Target: Phage related protein from Bartonella (possibly one domain of it): MGMSNRNKFVTINVEKCLLDIVLLPAIECNVYLRLRLQMLYTGEPLINNSQRFSYLTKCSVKRFEKALDYLLRVGVIIRLEDGRLWSSQVEEELNNFNEDLNNNKEQEGKYVN
Starting antibody Fv (H: is the heavy chain, L: the light chain, each numbered straight through from its first residue): VH: QVHLQQSGAELLRPGTSVKMSCKASGYTFTRYAIGWTKQRPGHGLEWIGDINPYSGIPNYNEKFKGKATLTADKSSSTAYMQFSSLTSEDSAIYYCARHNRGFSYRLYMEYWGQGTSVTVSS VL: DIILTQDELSNPVTSGESVSISCRSSKSLLAQFDFVFLNWFLQRPGQSPQLLIYLLSKRYSGVSDRFSGSGSGTDFTLEISRVKAEDVGVYYCQQVLHIPLTFGGGTKLEIK

The predicted pose of the binder on its target:
């Protein structure tokens, strides 16, 4: 239903993104970037499904689970209380996007000649 | 406002243990790691380790593995550090500090508690 | 473990003058994308450490532009211009690239 398609264009801070990945090993970086883009695209936390994520990240299930454990430990990915996966950086980017949409509303009022 | 309130001074005997606390307020506790630092006169500052409060997963300086135990309680927004088998070398001021957000949580420690003074007397 | 070496200041500093505090690392702190993972802290008498500079040269929010950091991958300088009484304390460099995180031994700033 519509809302995920509206998140095709999101403003990001390039330096923050570089800092987020600078210390990630190659497989963990691949997993992180693919999951984070999926979160941005849908606008929602990801339902935890190791088989789906294995496909999404092009890793075996075992390799994906090891990478996720590392990403959770360092905090670039968080697990919500309901078990879904999320990112604090994605949340910030989506909040900024929503604020930009609200700020672009039409000006109210007009003058009468 | 972000605030870290540490527990009060402790006077302890050798061979005992101590558990000190760091209560966080003014932010979402589970989104930022809490680091712990030891300061002895003449020895500067030593990083002990940090903990992710959401997962409860700690990372330790190898020097303090087996000595320090880091935990976090989400419901009270409080981080804890326990030291075991105290000696006079454990007499120090211990600080908790909140790291920056995200994977770069070790990039800098931006908000510091007031410190807990521990004195181990023979 | 990475050793950070800080020299002592030879003399108390005259208020209003500038001072340079040095820090040297036993291993390069230069990472990908030219990030240098060195921080500076000030600990005033009786207070907790406070962050001044991170990533070599970035001033933390609210820190005066009188403070500036610079350096290479192994040799670092904190410059303090127009030194004030409130700048008195101990300055620590910290590296955060290599585990365990380590601090320098500190450089005490006194005003005569």
């Amino acid at each position: 239903m519509g809302m995920s398609n509206r998140n095709k264009f999101v403003t990001i801070n390039v330096e923050k993104c570089l800092l987020d990945i600078v210390l990630l090993p190659a497989i963990e970086c691949n997993v992180y970037l693919r999951l984070r883009l999926q979160m941005l695209y849908t606008g929602e936390p990801l339902i935890n499904n190791s088989q789906r994520f294995s496909y999404l990240t092009k890793c075996s299930v075992k390799r994906f689970e090891k990478a996720l454990d590392y990403l959770l430990r360092v905090g670039v990915i968080i697990r919500l209380e309901d078990g879904r996966l999320w990112s604090s950086q994605v949340e910030e980017e989506l909040n900024n996007f929503n604020e930009d949409l609200n700020n672009n509303k039409e000006q109210e009022g007009k003058y009468v000649n | 406002q972000v605030h870290l309130q540490q527990s009060g001074a402790e006077l302890l005997r050798p061979g005992t243990s101590v558990k000190m606390s760091c209560k966080a307020s003014g932010y979402t506790f589970t989104r930022y790691a809490i680091g712990w630092t030891k300061q002895r006169p003449g020895h500067g500052l030593e990083w002990i380790g940090d903990i992710n409060p959401y997962s409860g997963i700690p990372n330790y300086n190898e020097k303090f593995k087996g000595k320090a135990t880091l935990t976090a309680d989400k419901s009270s927004s409080t981080a804890y550090m326990q030291f075991s088998s105290l000696t006079s070398e454990d007499s120090a001021i211990y600080y908790c500090a909140r790291h920056n957000r995200g994977f770069s949580y070790r990039l800098y420690m931006e908000y510091w508690g007031q410190g807990t003074s521990v004195t181990v007397s023979s | 473990d990475i050793i950070l070496t800080q020299d002592e200041l030879s003399n108390p500093v005259t208020s209003g003058e500038s001072v340079s505090i040095s820090c040297r690392s036993s291993k390069s702190l230069l990472a990908q994308f030219d990030f240098v993972f060195l921080n500076w802290f000030l600990q005033r008498p009786g207070q907790s450490p406070q962050l001044l500079i991170y990533l070599l040269s970035k001033r933390y929010s609210g820190v005066s532009d009188r403070f500036s950091g610079s350096g290479s991958g192994t040799d670092f300088t904190l410059e303090i211009s127009r030194v004030k009484a409130e700048d008195v304390g101990v300055y620590y460099c910290q590296q955060v690239l290599h585990i365990p995180l380590t601090f320098g031994g500190g450089t005490k700033l006194e005003i005569k």

Every structure and every outcome below was computed by a structure prediction model; nothing here was measured in an assay.

**Round 1: L:F35→L**

L:F35 sits in CDR-L1. In the starting design, the first template, its ring packed against target E15, L18, L19 and V22, all on one helix. The substitution was predicted to weaken binding sharply, so the template stayed as it was. The model found no dependable placement for the variant, so there are no new contacts to read. Leucine is smaller and lacks the aromatic ring, which may be why it was a poor replacement.

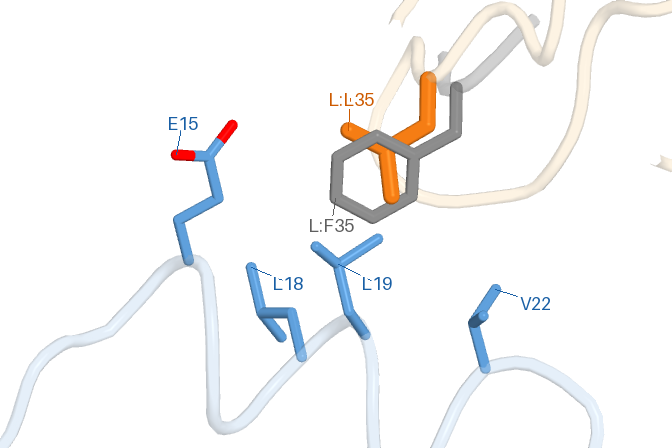
Close-up of L:F35→L, with the old side chain gray, the new one orange and target residues E15, L18, L19 and V22 blue. In every panel, a dashed line is a polar contact in that particular model; a bond that most other predictions lack is treated as absent in the text.

**Round 2: H:R31→K and H:N52→E**

H:R31, in CDR-H1, formed a salt bridge with target E91. H:N52, in CDR-H2, used its side chain to hydrogen-bond the backbone of target L72. With both substitutions, computed binding stayed about level, and the template was kept. H:K31 still paired with E91, as expected from its positive charge. H:E52 held no lasting contact, which suggests the hydrogen bond to L72 was worth little.

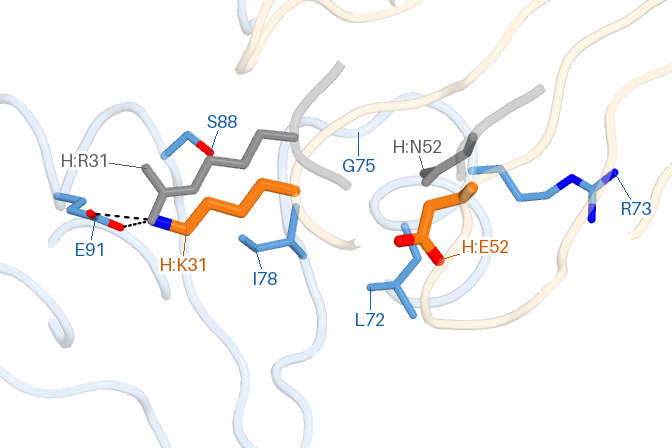
Close-up of H:R31→K and H:N52→E, with target residues L72, R73, G75, I78, S88 and E91.

**Round 3: H:N52→L and H:G102→N**

H:N52 again started with its hydrogen bond to the backbone of target L72, while H:G102, in CDR-H3, only grazed G75 and V76. This pair was predicted to strengthen binding, and the double variant became the new template. Neither new side chain gripped much: H:L52 lay loosely near L72 to G75, and H:N102 near V74, G75, I78 and S88. Elsewhere, H:R101 gained a salt bridge with target D20 and a hydrogen bond to Q89, L:L97 packed on L23, and H:Y54 let go of R79 and L80's backbone. The direct contacts don't explain the gain, and the two substitutions can't be separated.

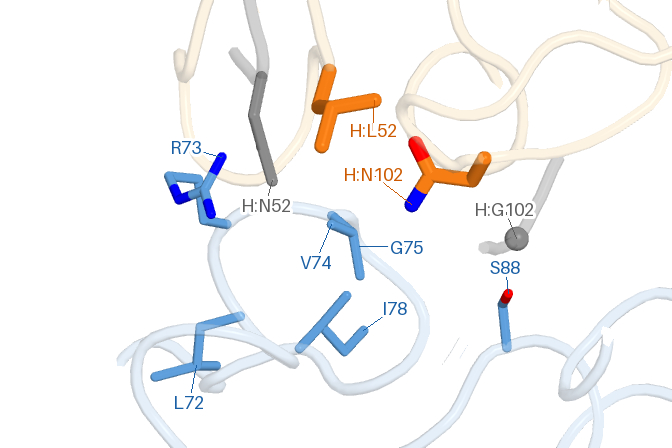
Close-up of H:G102→N and H:N52→L, with target residues L72, R73, V74, G75, I78 and S88.

**Round 4: H:F103→P, H:S104→R and L:F37→Y**

In CDR-H3, H:F103 packed on target D20 and V76, and H:S104 shared a backbone-to-backbone hydrogen bond with V74. L:F37, in CDR-L1, packed on L19 and V22. The model rated the triple variant much less likely to bind, so it was dropped. H:P103 kept its neighbors, but L:Y37 only skimmed L19 and V22. H:R104 lay on K16 and L19 and hydrogen-bonded Q89, while H:R101 lost both D20 and Q89. Placing H:R104's positive charge beside K16, with no acidic partner, may have hurt, though the blame can't be divided.

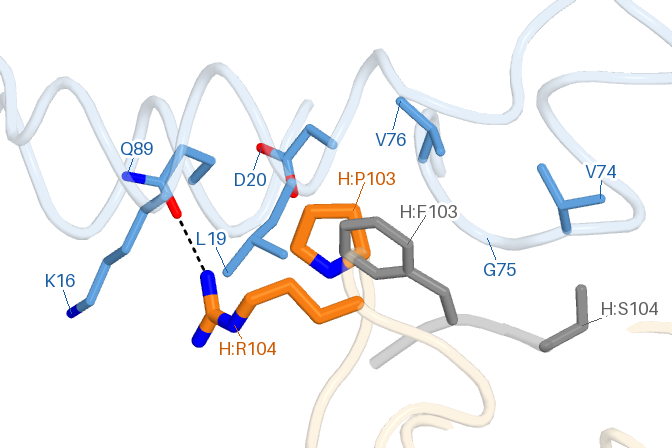
Close-up of H:F103→P and H:S104→R, with target residues K16, L19, D20, V74, G75, V76 and Q89.

**Round 5: L:F35→L, on the newer template**

This was round 1's substitution in a new background, where L:F35 still packed on target E15, L18, L19 and V22. It was again predicted to weaken binding, this time plainly rather than drastically, and the template stood. L:L35 made only light contact with L18 and L19, and neighboring L:F33 came away from V22. The likely reason is lost bulk: leucine covers less of this nonpolar patch than phenylalanine.

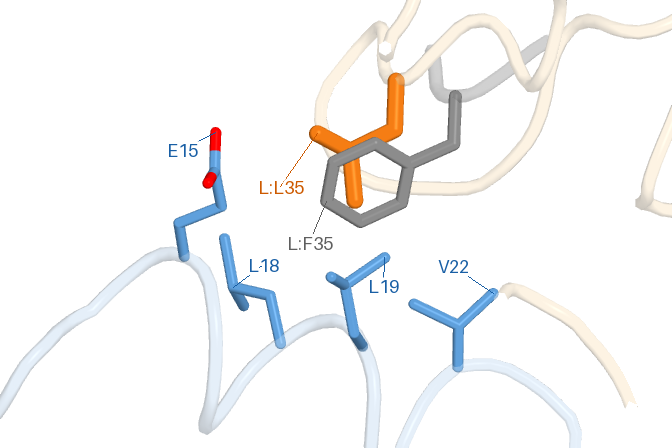
Close-up of L:F35→L on the newer template, with target residues E15, L18, L19 and V22.

**Round 6: H:I57→L and L:F37→L**

H:I57, in CDR-H2, packed on target R73, and L:F37 on L19 and V22. Together the substitutions left the predicted stability of the complex essentially unchanged, and the template was not replaced. H:L57 stayed on R73, while L:L37 moved over to L23. Both positions remained nonpolar, which may be why the pair was tolerated.

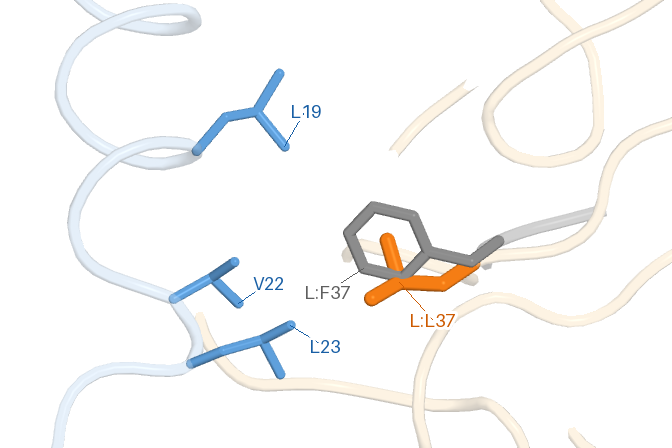
Close-up of L:F37→L, with target residues L19, V22 and L23.

**Round 7: H:R101→K**

H:R101, in CDR-H3, bridged to target D20 and hydrogen-bonded Q89, but also lay against K16, which carries the same charge. By the model, the lysine variant was about as likely to bind, so the template stayed. The pose shifted: H:K101 merely brushed S88, the H:R31 salt bridge with E91 disappeared, and H:L52 and H:S55 picked up contacts on V74 and R73. Losing the D20 pairing may have been offset by relief from K16.

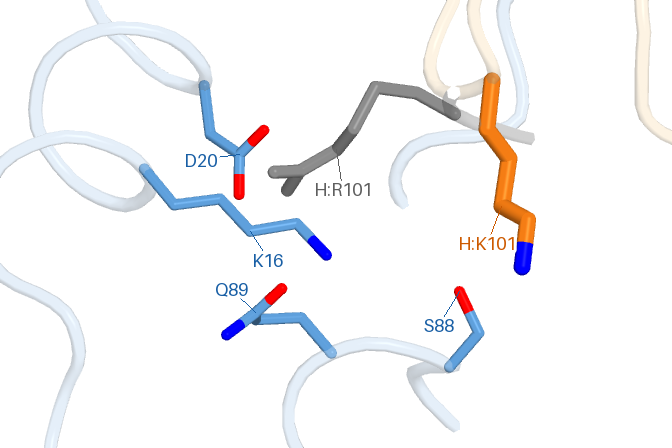
Close-up of H:R101→K, with target residues K16, D20, S88 and Q89.

**Round 8: H:F103→P and L:K58→Y**

H:F103 packed on target D20 and V76. L:K58, in CDR-L2, formed a salt bridge with E15. The pair was predicted to destabilize the complex, and the template was retained. H:P103 was left with a faint touch on V74, whereas L:Y58 stayed on E15 through packing and a hydrogen bond. Swapping a charge pair for a neutral contact could be part of the cost, but H:P103 may share it.

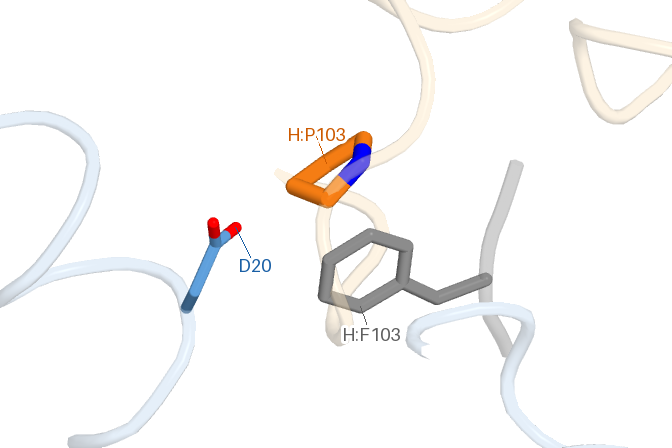
Close-up of H:F103→P, with the old binder laid onto the new pose and target residue D20 drawn.

**Round 9: L:F33→V**

L:F33, in CDR-L1, packed on target L18, I21 and V22. Computed binding went down with valine, and the template was unchanged. L:V33 kept no lasting contact, and L:F35 also lost V22, although L:Q32 moved onto it. Valine is nonpolar too, so the shortfall was probably one of size.

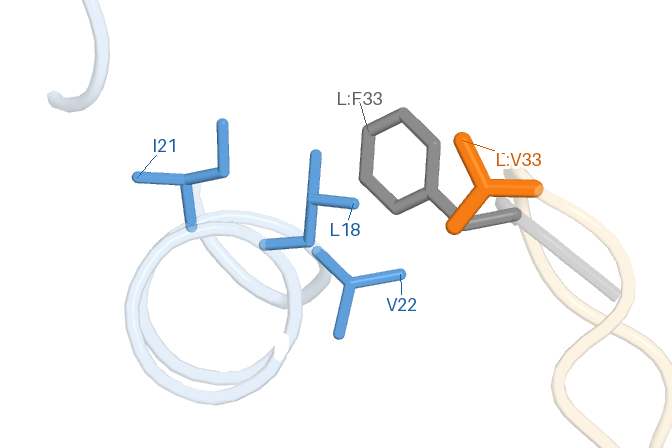
Close-up of L:F33→V, with target residues L18, I21 and V22.

**Round 10: H:R31→N**

H:R31 held its salt bridge with target E91. Replacing it with neutral asparagine made no real difference to computed binding, and the template carried on. H:N31 had no stable partner. Together with round 2, this suggests the E91 salt bridge added little to the prediction.

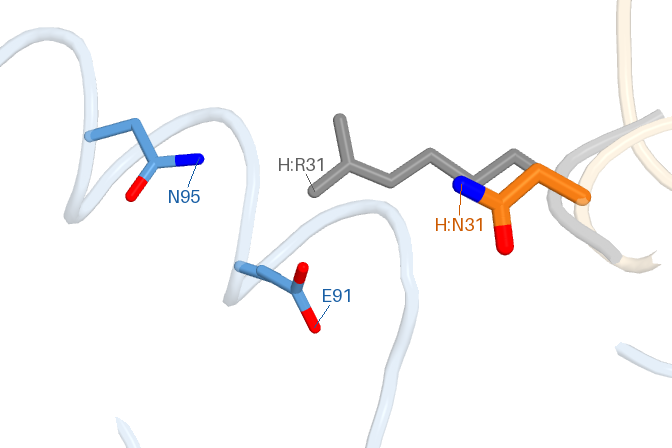
Close-up of H:R31→N, with target residues E91 and N95.

**Round 11: H:L107→Y, L:F33→L and L:F35→Y**

H:L107, in CDR-H3, had no firm contact in this template. L:F33 packed on target L18, I21 and V22, and L:F35 on E15, L18, L19 and V22. The combination was predicted to weaken binding severely and was not carried forward. H:Y107 gained L19, but L:L33 kept only L18, and L:Y35 kept only E15 and L19. Thinner nonpolar coverage from the light chain is a reasonable suspect, though the three weren't tested apart here.

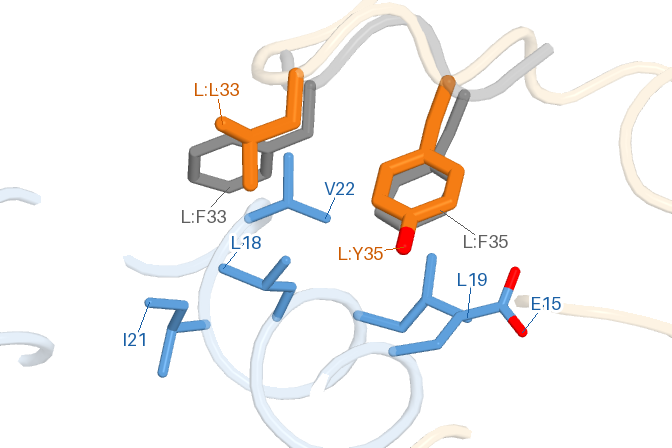
Close-up of L:F35→Y and L:F33→L, with target residues E15, L18, L19, I21 and V22.

**Round 12: H:S104→N, L:F35→I and L:L55→D**

H:S104 had its backbone hydrogen bond with target V74, L:F35 covered E15, L18, L19 and V22, and L:L55, in CDR-L2, packed on L19. The model made this variant far less likely to bind, and the template remained. The pose shifted. H:N104 packed on V74 and hydrogen-bonded D20's backbone, but L:I35 kept only L19, and L:D55 ended up near E15. Two negative charges side by side should repel, which may have contributed.

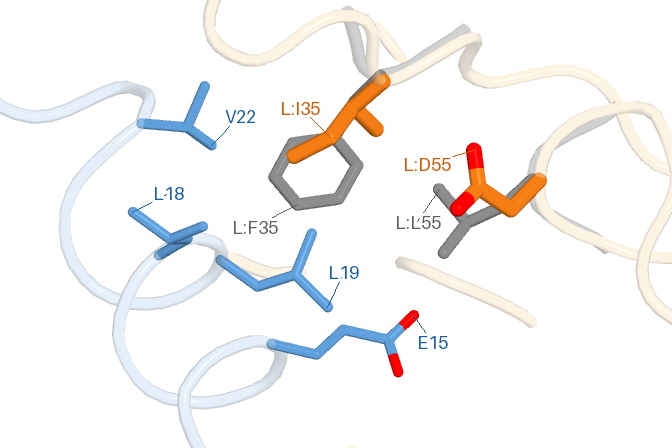
Close-up of L:F35→I and L:L55→D, with target residues E15, L18, L19 and V22.

**Round 13: H:L107→H and L:L55→I**

H:L107 still lacked a firm contact, and L:L55 packed on target L19. The pair lowered computed binding, so the template was kept. Both new side chains packed on L19, while H:F103 lost V76. The contacts at the substituted positions look intact, so they don't explain the drop.

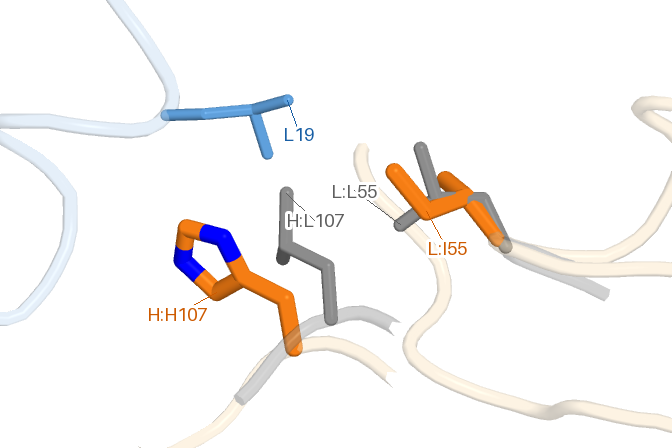
Close-up of L:L55→I and H:L107→H, with target residue L19.

**Round 14: H:P53→T**

H:P53, in CDR-H2, had no firm contact with the target. Threonine there was predicted to stabilize the complex, and this variant became the template. H:T53 didn't reach the target either. Nearby, H:L52 settled onto V74 and H:Y54 left L80. Any benefit would have to be indirect, and the contacts don't show how it arose.

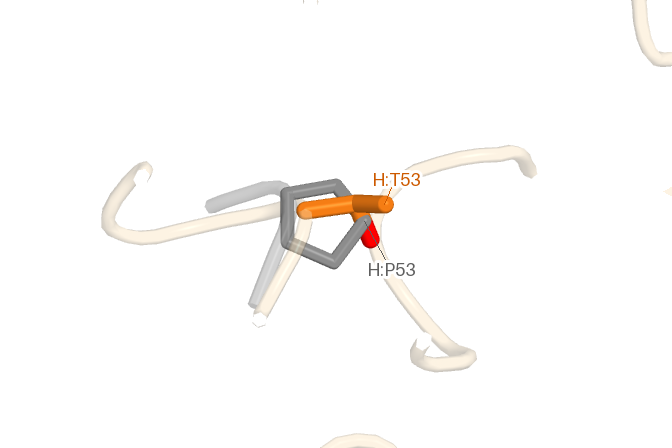
Close-up of H:P53→T, with no target residue near enough to be drawn.

**Round 15: H:F103→R, H:S104→A and H:Y105→R**

All three sit in CDR-H3. H:F103 packed on target D20, G75 and V76, H:S104 packed on and backbone-bonded V74, and H:Y105 packed on L23 and L24. Computed binding went up, and the triple variant became the template. H:R103 took over V74 and hydrogen-bonded R73's backbone, H:A104 packed on D20, and H:R105 bridged to D20 and hydrogen-bonded Q89 despite lying near K16. H:R101 switched its salt bridge from D20 to E92. Better charge pairing with the target's acids is the likely reason, with credit going to the group.

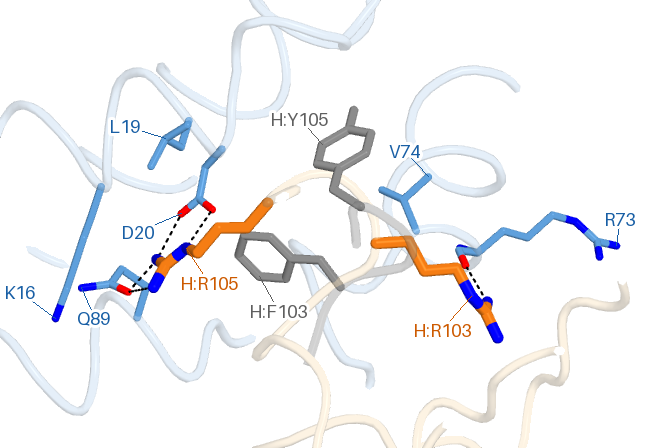
Close-up of H:Y105→R and H:F103→R, with the old binder laid onto the new pose and target residues K16, L19, D20, R73, V74 and Q89.

**Round 16: H:Y54→E and L:A31→P**

H:Y54, in CDR-H2, packed on target I78, and L:A31, in CDR-L1, lightly touched V22. The pair was predicted to weaken binding, and the template held. H:E54 barely met I78, L:P31 had no firm contact, and L:L55 lost L19. A charged glutamate suits a nonpolar isoleucine poorly, a plausible but unisolated cause.

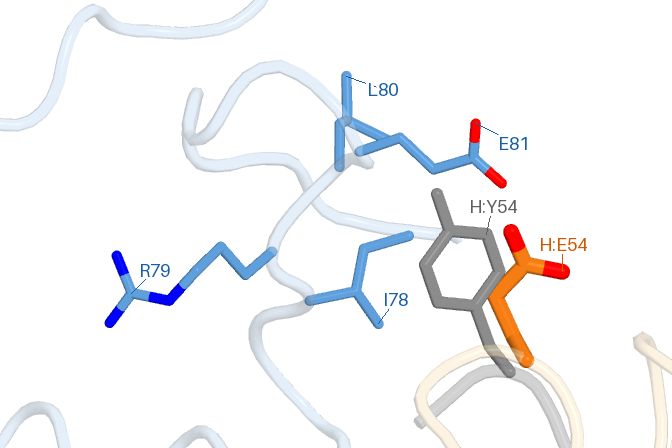
Close-up of H:Y54→E, with target residues I78, R79, L80 and E81.

**Round 17: H:Y54→Q, L:F35→Y and L:L97→F**

H:Y54 packed on target I78, L:F35 on E15, L18 and L19, and L:L97, in CDR-L3, on L23. By the model, the triple variant was less likely to bind, and it was set aside. H:Q54 and L:F97 kept their neighbors, and L:Y35 hydrogen-bonded E15 but lost L18. The pose shifted, and H:R101 exchanged E92 for D20. Tyrosine's added polar group may fit the nonpolar patch less well, but the three can't be separated.

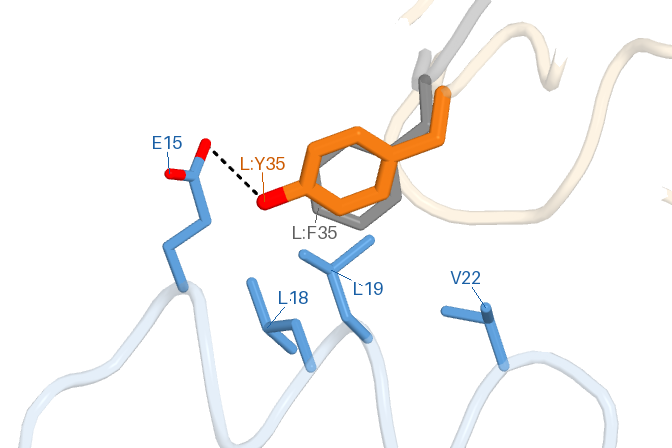
Close-up of L:F35→Y, with target residues E15, L18, L19 and V22.

**The final design**

The best design was the round 15 template, predicted to bind far better than the start. It carries H:N52→L, H:P53→T, H:G102→N, H:F103→R, H:S104→A and H:Y105→R, with the light chain untouched.

Final Fv: VH: QVHLQQSGAELLRPGTSVKMSCKASGYTFTRYAIGWTKQRPGHGLEWIGDILTYSGIPNYNEKFKGKATLTADKSSSTAYMQFSSLTSEDSAIYYCARHNRNRARRLYMEYWGQGTSVTVSS VL: DIILTQDELSNPVTSGESVSISCRSSKSLLAQFDFVFLNWFLQRPGQSPQLLIYLLSKRYSGVSDRFSGSGSGTDFTLEISRVKAEDVGVYYCQQVLHIPLTFGGGTKLEIK

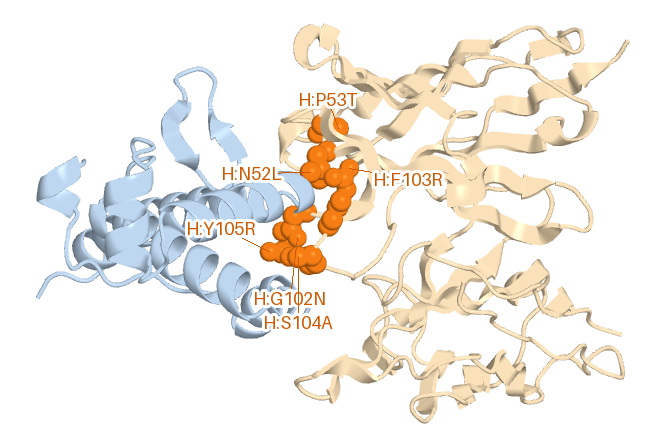
The whole final complex, target pale blue and binder pale orange, with the side chains that differ from the start as orange spheres.

**What this target wants from a binder**

The predictions favor a nonpolar light chain surface against the helix around target L18, L19 and V22. L:F35 and L:F33 carry it and should stay phenylalanine: smaller side chains weakened binding when tested alone, and tyrosine at 35 appeared only in losing groups. L:F37 looks more forgiving, since leucine was tolerated. At L:L55, keep leucine and avoid acids near E15; L:K58 suits E15, though its one replacement was tested only in a pair.

On the heavy chain, the model favors arginines at H:103 and H:105 with a small alanine between them, placing positive charge near D20 while H:R101 reaches E92. That rests on a grouped result. Arginine at H:104 and proline at H:103 appeared only in losing groups. Keep H:Y54 against I78 and leucine at H:107, with the same caution about grouped tests. Threonine at H:53 helped by itself, for reasons the contacts don't reveal. H:R31 is the freest choice: its salt bridge with E91 could be lost at no predicted cost.